Designing a minibinder for a DUF4442 domain-containing protein

The target is a DUF4442 domain-containing protein from Bacteroidota.

Target sequence: MNKLRIYYQKARGSTFYRWLFNQVLWRTVPFNHPHKLRVSGFEEDALTIEAPYKRANLNHVKGIHACLLATLCEYAVGLSLMLQIDPRQYRLLLKSIHMTYHYQVRSTVKIRWGITAGAIEEIKQALNNSDAILKTFTAEVYDVAGNHICTGEIEWQLKAWNKVTTSAP

Starting binder sequence: GEATIEEAKKAFAEAYEGYKKGTMEEAIDKVIEKLKDKLPDEDGKDMVRLFFRLLLEDPELAEKPFD

Predicted starting complex, target first:
Amino acid sequence: MNKLRIYYQKARGSTFYRWLFNQVLWRTVPFNHPHKLRVSGFEEDALTIEAPYKRANLNHVKGIHACLLATLCEYAVGLSLMLQIDPRQYRLLLKSIHMTYHYQVRSTVKIRWGITAGAIEEIKQALNNSDAILKTFTAEVYDVAGNHICTGEIEWQLKAWNKVTTSAP
Amino acid sequence: GEATIEEAKKAFAEAYEGYKKGTMEEAIDKVIEKLKDKLPDEDGKDMVRLFFRLLLEDPELAEKPFD
Repeated sequence: MNKLRIYYQKARGSTFYRWLFNQVLWRTVPFNHPHKLRVSGFEEDALTIEAPYKRANLNHVKGIHACLLATLCEYAVGLSLMLQIDPRQYRLLLKSIHMTYHYQVRSTVKIRWGITAGAIEEIKQALNNSDAILKTFTAEVYDVAGNHICTGEIEWQLKAWNKVTTSAP
Repeated sequence: GEATIEEAKKAFAEAYEGYKKGTMEEAIDKVIEKLKDKLPDEDGKDMVRLFFRLLLEDPELAEKPFD
């Protein structure tokens, strides 16, 4: 069991550990710290991340910046995968992000995203038969009123570390 | 809850001031002792150790880590 998942399970049961989990994440992924992307939901098979309406997150017309929304999608998918797949056993490489923006938003936004243990097991089984797989995940961001703000197609390469060459770019 | 978070912030701030005068291990041990009633197992203590090490990687943030 990876350490990140152990910490996540503690955060599910305690406001103190929930606070500490986000403090750790902000220092582990320092790009997210100024934007205060916060894990606010801790379900068994899904998490929720919020991006607040604050100056650091805004574009020139005071809407949430398009790249902040892309970051939110990538973060939700990536963190969810890391909770289910030990990064010391599997390489997780972000290959592409394709965003479609439906509405401009001037409020806090949220994404709830998850992947089942069964879907993860299918990925691991596929890696028994292939050196690597390439998988695209769909992520959707909503505002506080429930409007669908944008959609991200987040493409990841997954590979077992015992099949990764050290010279590959 | 809220009282526990404020207690932890104070413990981390005091430990950081002590770290400037001592070792990381001594500072970490002080945080864990101050919060031991909230850290009943080794996994919780590990999480505190991790956070403190990460905090020290950026000294400017370590001075005011919770602003």

All structures and effects on binding described here are computed predictions, not laboratory measurements.

Problem: The binder's Asp43, in helix 3, rests against the target's Ile6 and Lys10. What does lengthening it with D43E do?

Solution: Computed binding stays about level, so the starting design remains the parent, the design on which the next candidate is built. Glu43 keeps the same partners, suggesting that either acid fits, although the binder's Phe51 loses contact with target Val24.

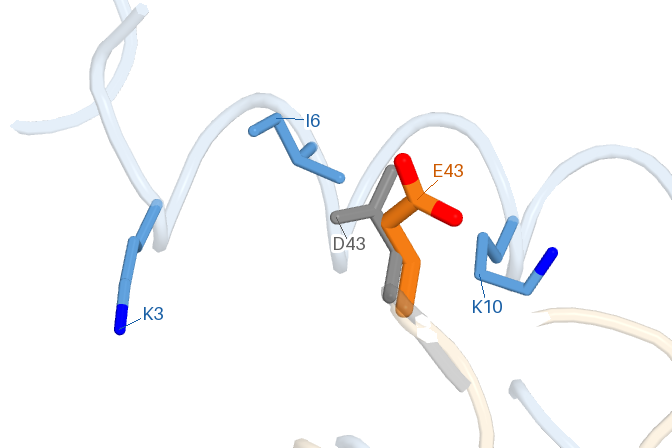
D43E, with the old side chain in gray, the new one in orange, and target Lys3, Ile6 and Lys10 in blue. These views use one predicted model apiece and draw its polar contacts as dashes; the text goes by what most predictions agree on, which may be fewer bonds.

Problem: Binder Leu55 in helix 3 grazes target Arg27, while Phe66 in the binder's tail lies against target Trp19 and Gln23. How does L55I+F66I fare?

Solution: Predicted affinity hardly moves, and the parent stays. Ile55 still grazes Arg27, Ile66 keeps only Trp19, and binder Asp67 gains a salt bridge to target Lys36. A ring at position 66 appears dispensable here.

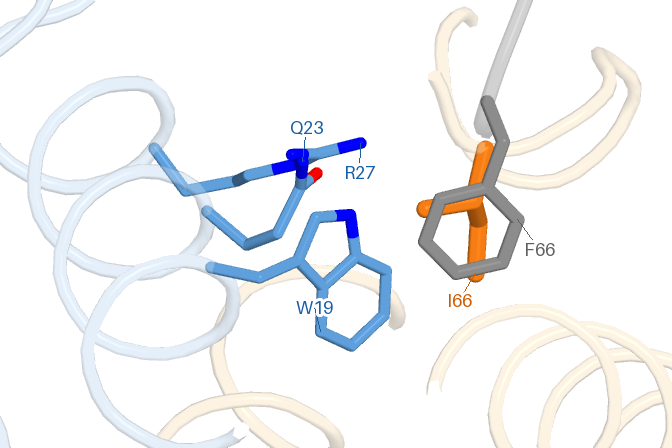
F66I beside target Trp19, Gln23 and Arg27.

Problem: Binder Lys38 in helix 2 makes a backbone hydrogen bond to target Tyr17, and Met47 in helix 3 nestles among target Tyr7, Tyr17, Leu20 and Phe21. What follows from K38R+M47I?

Solution: The candidate is predicted to bind about as well as the parent and is set aside. Arg38 only brushes Tyr17, and Ile47 no longer reaches Phe21. Isoleucine probably covers enough of this hydrophobic patch to substitute for methionine.

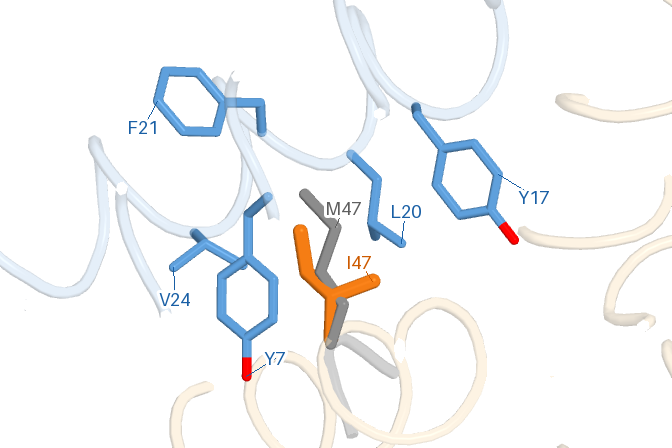
M47I among target Tyr7, Tyr17, Leu20, Phe21 and Val24.

Problem: One turn from Met47 and its hydrophobic patch, binder Phe51 contacts target Leu20, Gln23, Val24 and Arg27. What happens with M47A+F51Y?

Solution: Computed binding goes down, and neither change is kept. Ala47 reaches only Tyr7, while Tyr51 retains its partners. The Lys38 bond to target Tyr17 and the Phe66 contact with target Gln23 also disappear. An underfilled patch is a likely cause, though the added hydroxyl may contribute.

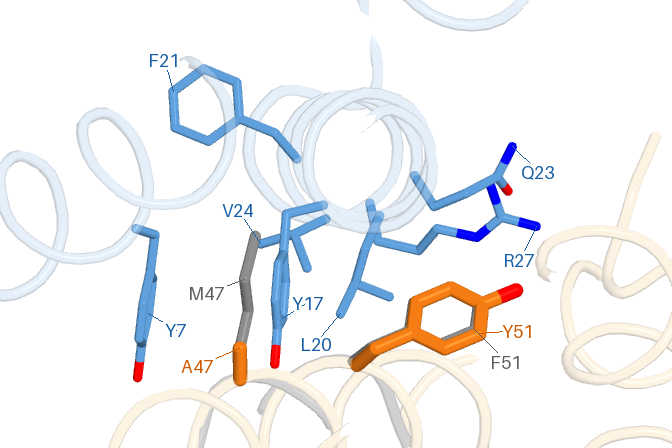
M47A+F51Y with target Tyr7, Tyr17, Leu20, Phe21, Gln23, Val24 and Arg27.

Problem: Pro40, in a binder loop, lightly touches target Tyr17. Does P40G matter?

Solution: Predicted affinity is essentially unchanged, and the parent stands. Gly40 makes the same glancing contact, so proline's rigidity seems unnecessary here.

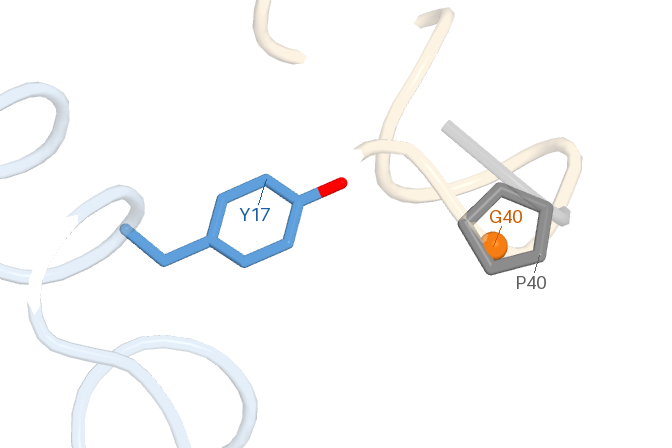
P40G near target Tyr17.

Problem: Binder Leu54 in helix 3 sits against target Val24 and Arg27. What is the effect of L54F?

Solution: The change is predicted to impair binding and is dropped. Phe54 keeps only Arg27, and binder Leu50, Phe51 and Phe66 lose target Tyr7, Val24 and Gln23, respectively. The ring may disturb the helix's seating, despite new contacts from binder Asp46 to target Tyr7 and binder Asp67 to target Lys36.

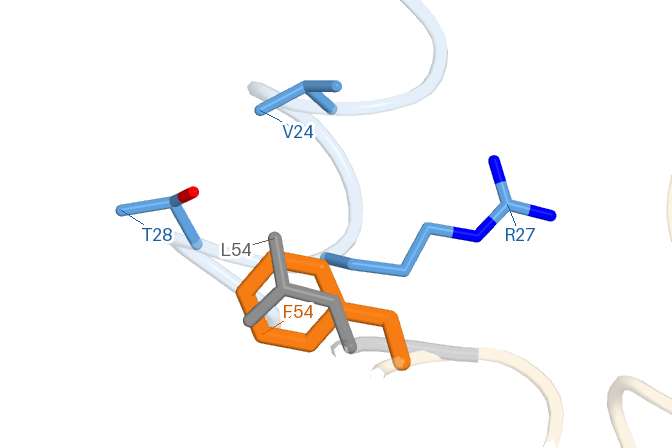
L54F beside target Val24, Arg27 and Thr28.

Problem: Lys64, in the binder's tail, has no lasting contact with the target. What does K64N do?

Solution: Computed binding goes up, and this candidate becomes the parent. Asn64 has no lasting contact either, so the contacts do not explain the gain. Removing a positive charge might suit a target rich in lysine and arginine.

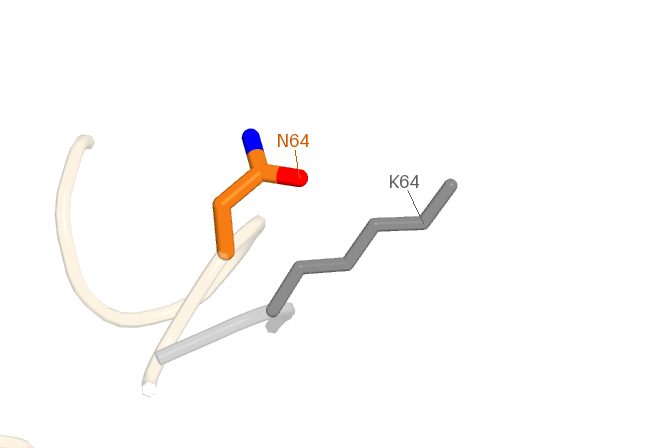
K64N, with no target residue near enough to draw.

Problem: With Asn64 in place, binder Leu54 still meets target Val24 and Arg27. How does L54F fare on this parent?

Solution: Predicted affinity decreases again, so leucine stays. Binder residues 51 and 54 both lose Val24, as before. The repetition suggests that this spot fits leucine better than a broad, rigid ring.

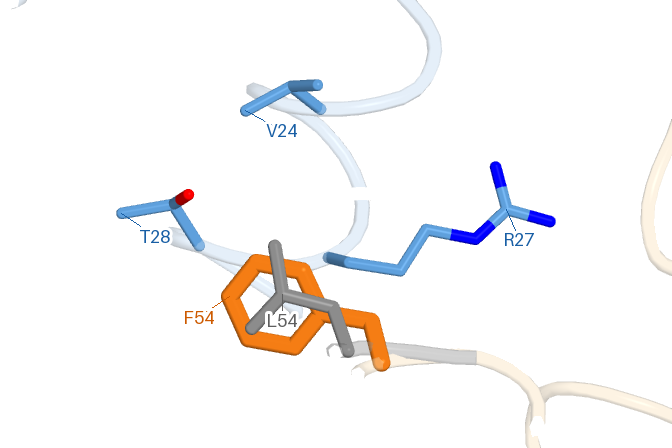
L54F with target Val24, Arg27 and Thr28.

Problem: Binder Ala8 in helix 1 touches target Phe16 and Trp19, and the tail's Phe66 touches target Trp19 and Gln23. What comes of A8Q+F66M?

Solution: The candidate is predicted to bind worse and is discarded. Gln8 keeps only Phe16, and Met66 finds no steady partner. Binder Thr4, Ile5 and Phe51 lose contacts, while binder Leu55 and Leu61 gain some around target Arg27. Uncovering Trp19 probably hurts, but either change could be responsible.

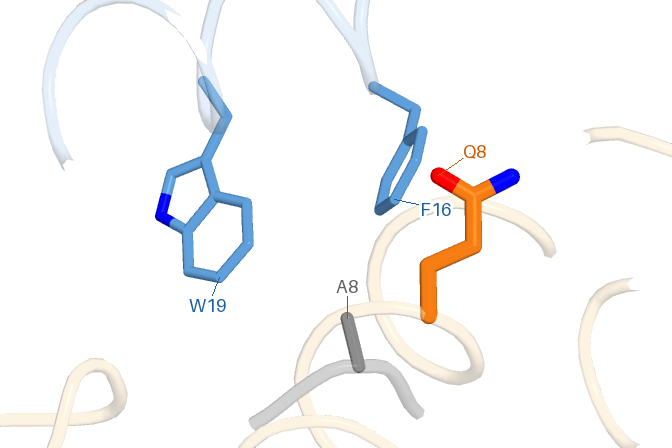
A8Q next to target Phe16 and Trp19.

Problem: Binder Lys38 now leans on target Phe16 as well as bonding to Tyr17. What does shortening it with K38A do?

Solution: Computed binding holds steady, and the parent is retained. Ala38 preserves both interactions, which suggests that the long, charged end of lysine adds little.

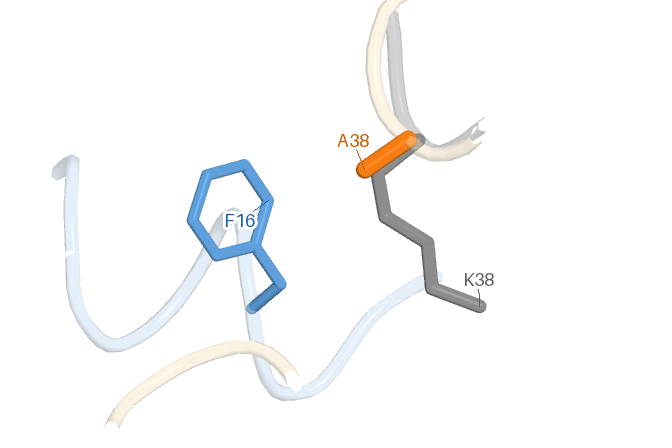
K38A beside target Phe16.

Problem: The binder's N-terminal Gly1 skims target Thr15, and its Asp43 contacts target Ile6 and Lys10. How does G1S+D43E compare?

Solution: Predicted affinity is about the same, and neither change carries forward. Ser1 skims target Thr15 and Phe16, and Glu43 again keeps its partners. Binder Ala8 and Phe66 lose target Trp19, and binder Pro65 loses its backbone bond to target Arg27. The contacts do not explain why these losses cost so little.

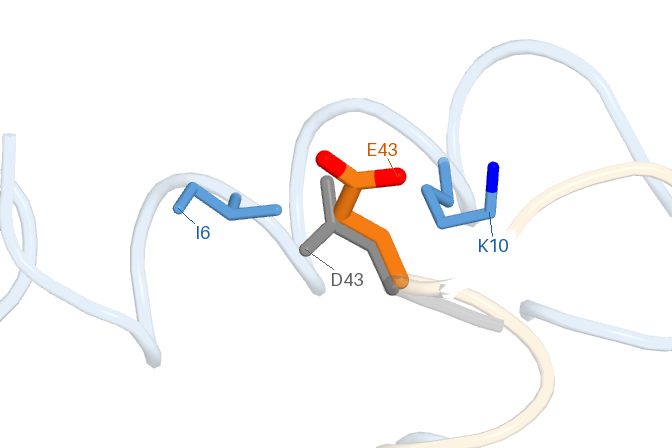
D43E with target Ile6 and Lys10.

Problem: Binder Ala8 faces target Phe16 and Trp19, while binder Met47 meets target Tyr7, Tyr17, Leu20 and Phe21. What happens with A8L+M47F?

Solution: Computed binding goes up sharply, making this the new parent. Leu8 holds both aromatic partners, and Phe47 adds target Val24 to the patch. Binder Glu2 gains a hydrogen bond to target Ser14, binder Ala3 replaces Thr4 on Phe16, and binder Phe51 reaches Trp19 as Lys9 and Phe12 leave it. The larger hydrophobic side chains likely fill the surface more snugly, though neither change can be credited alone.

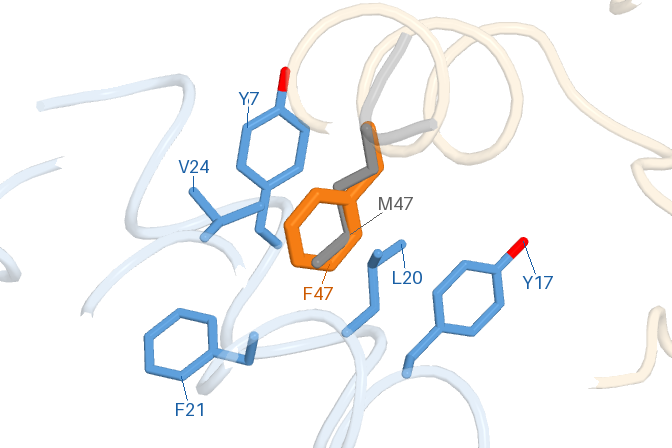
M47F among target Tyr7, Tyr17, Leu20, Phe21 and Val24.

Problem: Ala3, in the binder's opening loop, touches target Phe16, while binder Asn64 has no steady partner. What does A3L+N64H bring?

Solution: The pair is predicted to improve binding and joins the parent. Leu3 stays on Phe16, and His64 remains without a partner. Leucine may bury more of the ring, but position 64 has mattered without contacts before, so the credit is uncertain.

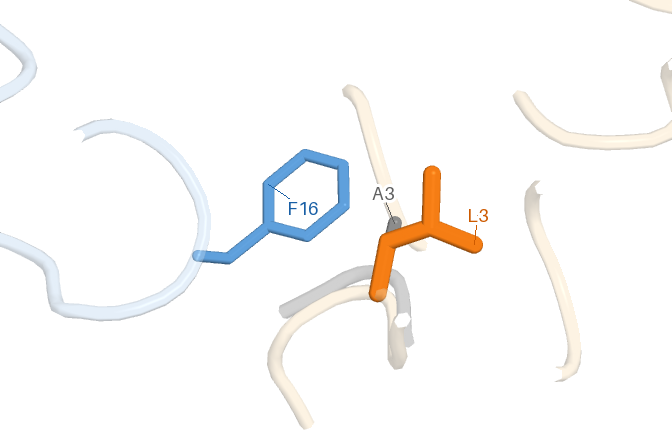
A3L beside target Phe16.

Problem: Binder Leu50 in helix 3 spans target Tyr7 and Val24, and binder Phe66 rests on target Trp19. What results from L50E+F66L?

Solution: Predicted affinity decreases, and the parent stays. Glu50 loses Val24, while Leu66 keeps Trp19. Binder Phe51 also leaves Trp19, although binder Asp43 and Phe47 gain target Lys10. A carboxylate on a hydrophobic surface is the likelier culprit, since shedding its surrounding water is costly.

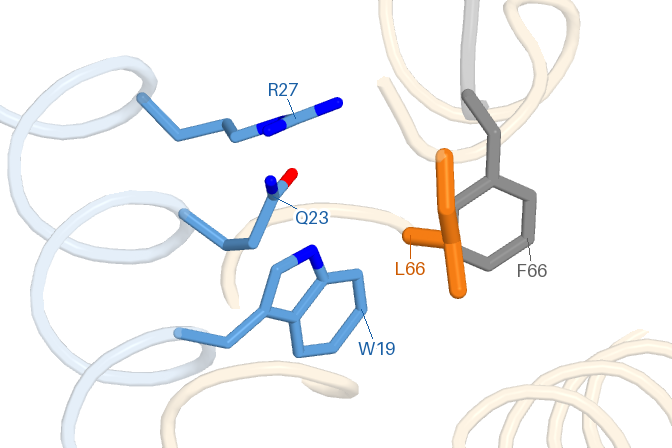
F66L near target Trp19, Gln23 and Arg27.

Problem: The binder's Leu55 in helix 3 and Leu61 in helix 4 both lie against target Arg27. How does L55P+L61I fare?

Solution: This candidate is predicted to bind much worse and is dropped. Both new residues still touch Arg27. Binder Phe51 loses target Val24, and binder Glu2 gains a bond to the backbone of target Phe16. Such modest shifts hardly explain the fall, but proline lacks a backbone amide hydrogen and may distort helix 3.

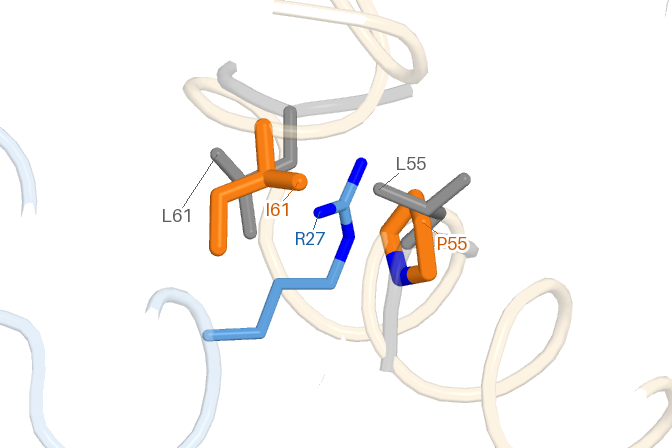
L55P+L61I around target Arg27.

Problem: Binder Leu3 covers target Phe16, and binder Phe47 contacts target Tyr7, Tyr17, Leu20, Phe21 and Val24. What follows from L3S+F47W?

Solution: Computed binding goes down steeply, leaving the parent in place. Trp47 keeps the same partners, but Ser3 has none. Binder Glu2 loses target Ser14 and Phe16, with binder Thr4 and Ile5 taking over on that ring, and binder Leu50 loses target Tyr7. Serine may release the opening loop, tryptophan may crowd the patch, or both.

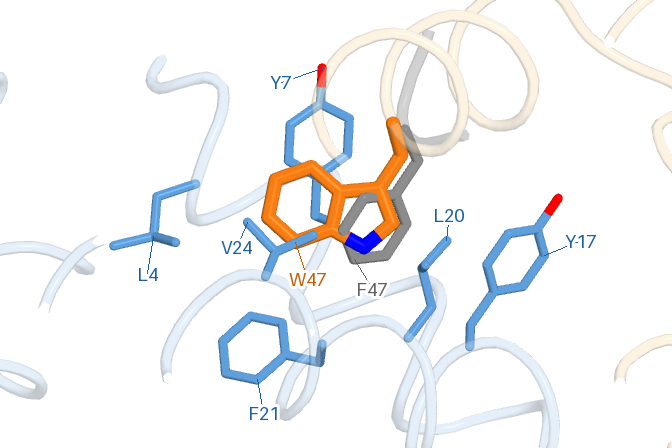
F47W with target Leu4, Tyr7, Tyr17, Leu20, Phe21 and Val24.

Problem: In binder helix 3, Gly44 just brushes target Lys10 and Tyr17, and Leu55 rests on target Arg27. What does G44W+L55D do?

Solution: Predicted affinity decreases greatly, and both changes are discarded. Trp44 presses on Lys10 and Tyr17, and Asp55 forms a salt bridge with Arg27. However, binder Leu50, Phe51 and Leu54 lose target Tyr7, Trp19 and Val24, respectively. Tryptophan may wedge the surfaces apart, and aspartate tends to destabilize helices, so the new contacts may come at the expense of central packing.

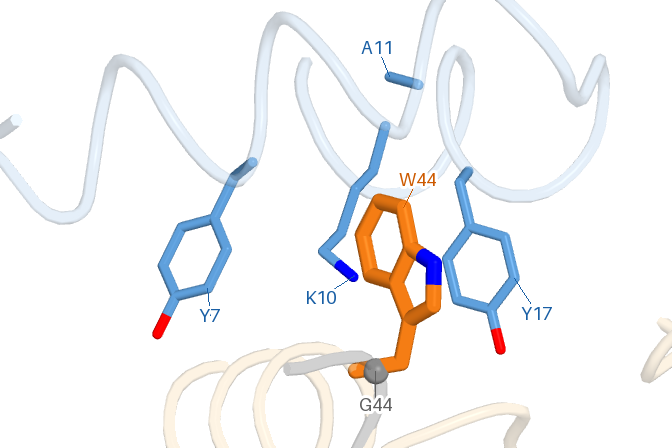
G44W beside target Tyr7, Lys10, Ala11 and Tyr17.

Problem: Binder Ile5 in helix 1 contacts target Trp19, and the binder's C-terminal Asp67 grazes target His33 and Lys36. What is the effect of I5W+D67E?

Solution: The pair is predicted to impair binding and is not kept. Trp5 stays on Trp19, Glu67 makes a backbone hydrogen bond with His33, and binder Val48 reaches target Phe16. These contacts do not account for the decline, though tryptophan might be too bulky here.

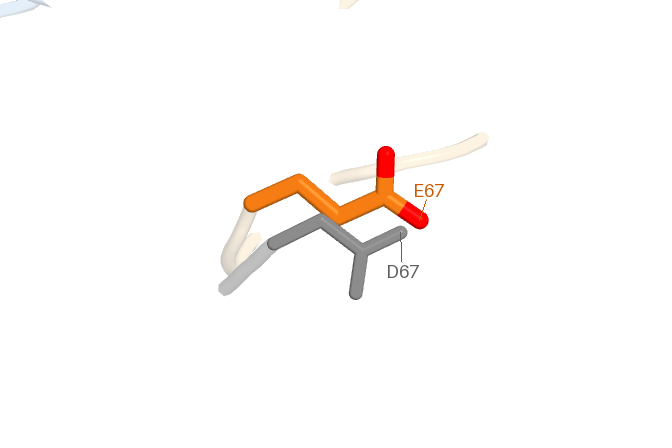
D67E, with no target residue near enough to draw.

The best design overall comes from the A3L+N64H candidate. It differs from the start by A3L+A8L+M47F+K64H and is predicted to bind far better, with a confidently modelled interface.

Final binder sequence: GELTIEELKKAFAEAYEGYKKGTMEEAIDKVIEKLKDKLPDEDGKDFVRLFFRLLLEDPELAEHPFD

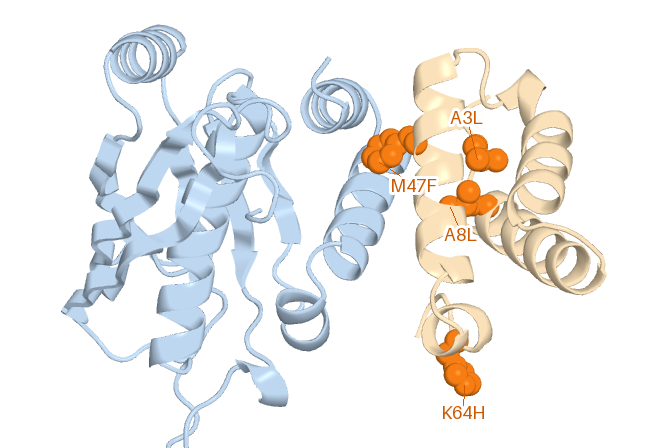
The final complex, with the target in pale blue, the binder in pale orange, and side chains that differ from the start as orange spheres.

For this target, the predictions favor a closely fitted hydrophobic face on binder helix 3. Phe47, Leu50, Phe51 and Leu54 carry that face, covering target Tyr7, Tyr17, Leu20, Phe21 and Val24. Leucine is favored over phenylalanine at 54, and phenylalanine looks best at 47, although that position is only ever changed alongside another. The target's Phe16 and Trp19 appear to want medium-sized hydrophobic partners, supplied by binder Leu3, Ile5 and Leu8 with help from Phe66.

At the rim, the modelled binder pairs Asp41 with target Lys10, Asp46 with target Lys3, and Glu2 with target Ser14. Its Leu55, Leu61 and Pro65 backbone meet target Arg27. At binder position 64, asparagine is favored over lysine, and histidine appears in the best design.

The predictions argue against alanine at binder position 47, polar or charged side chains at 3, 8 and 50, proline or aspartate at 55, and tryptophan at 5, 44 or 47, though each of these warnings rests on paired changes. Overall, they favor filling the hydrophobic surface without crowding it, while keeping helix 3 intact.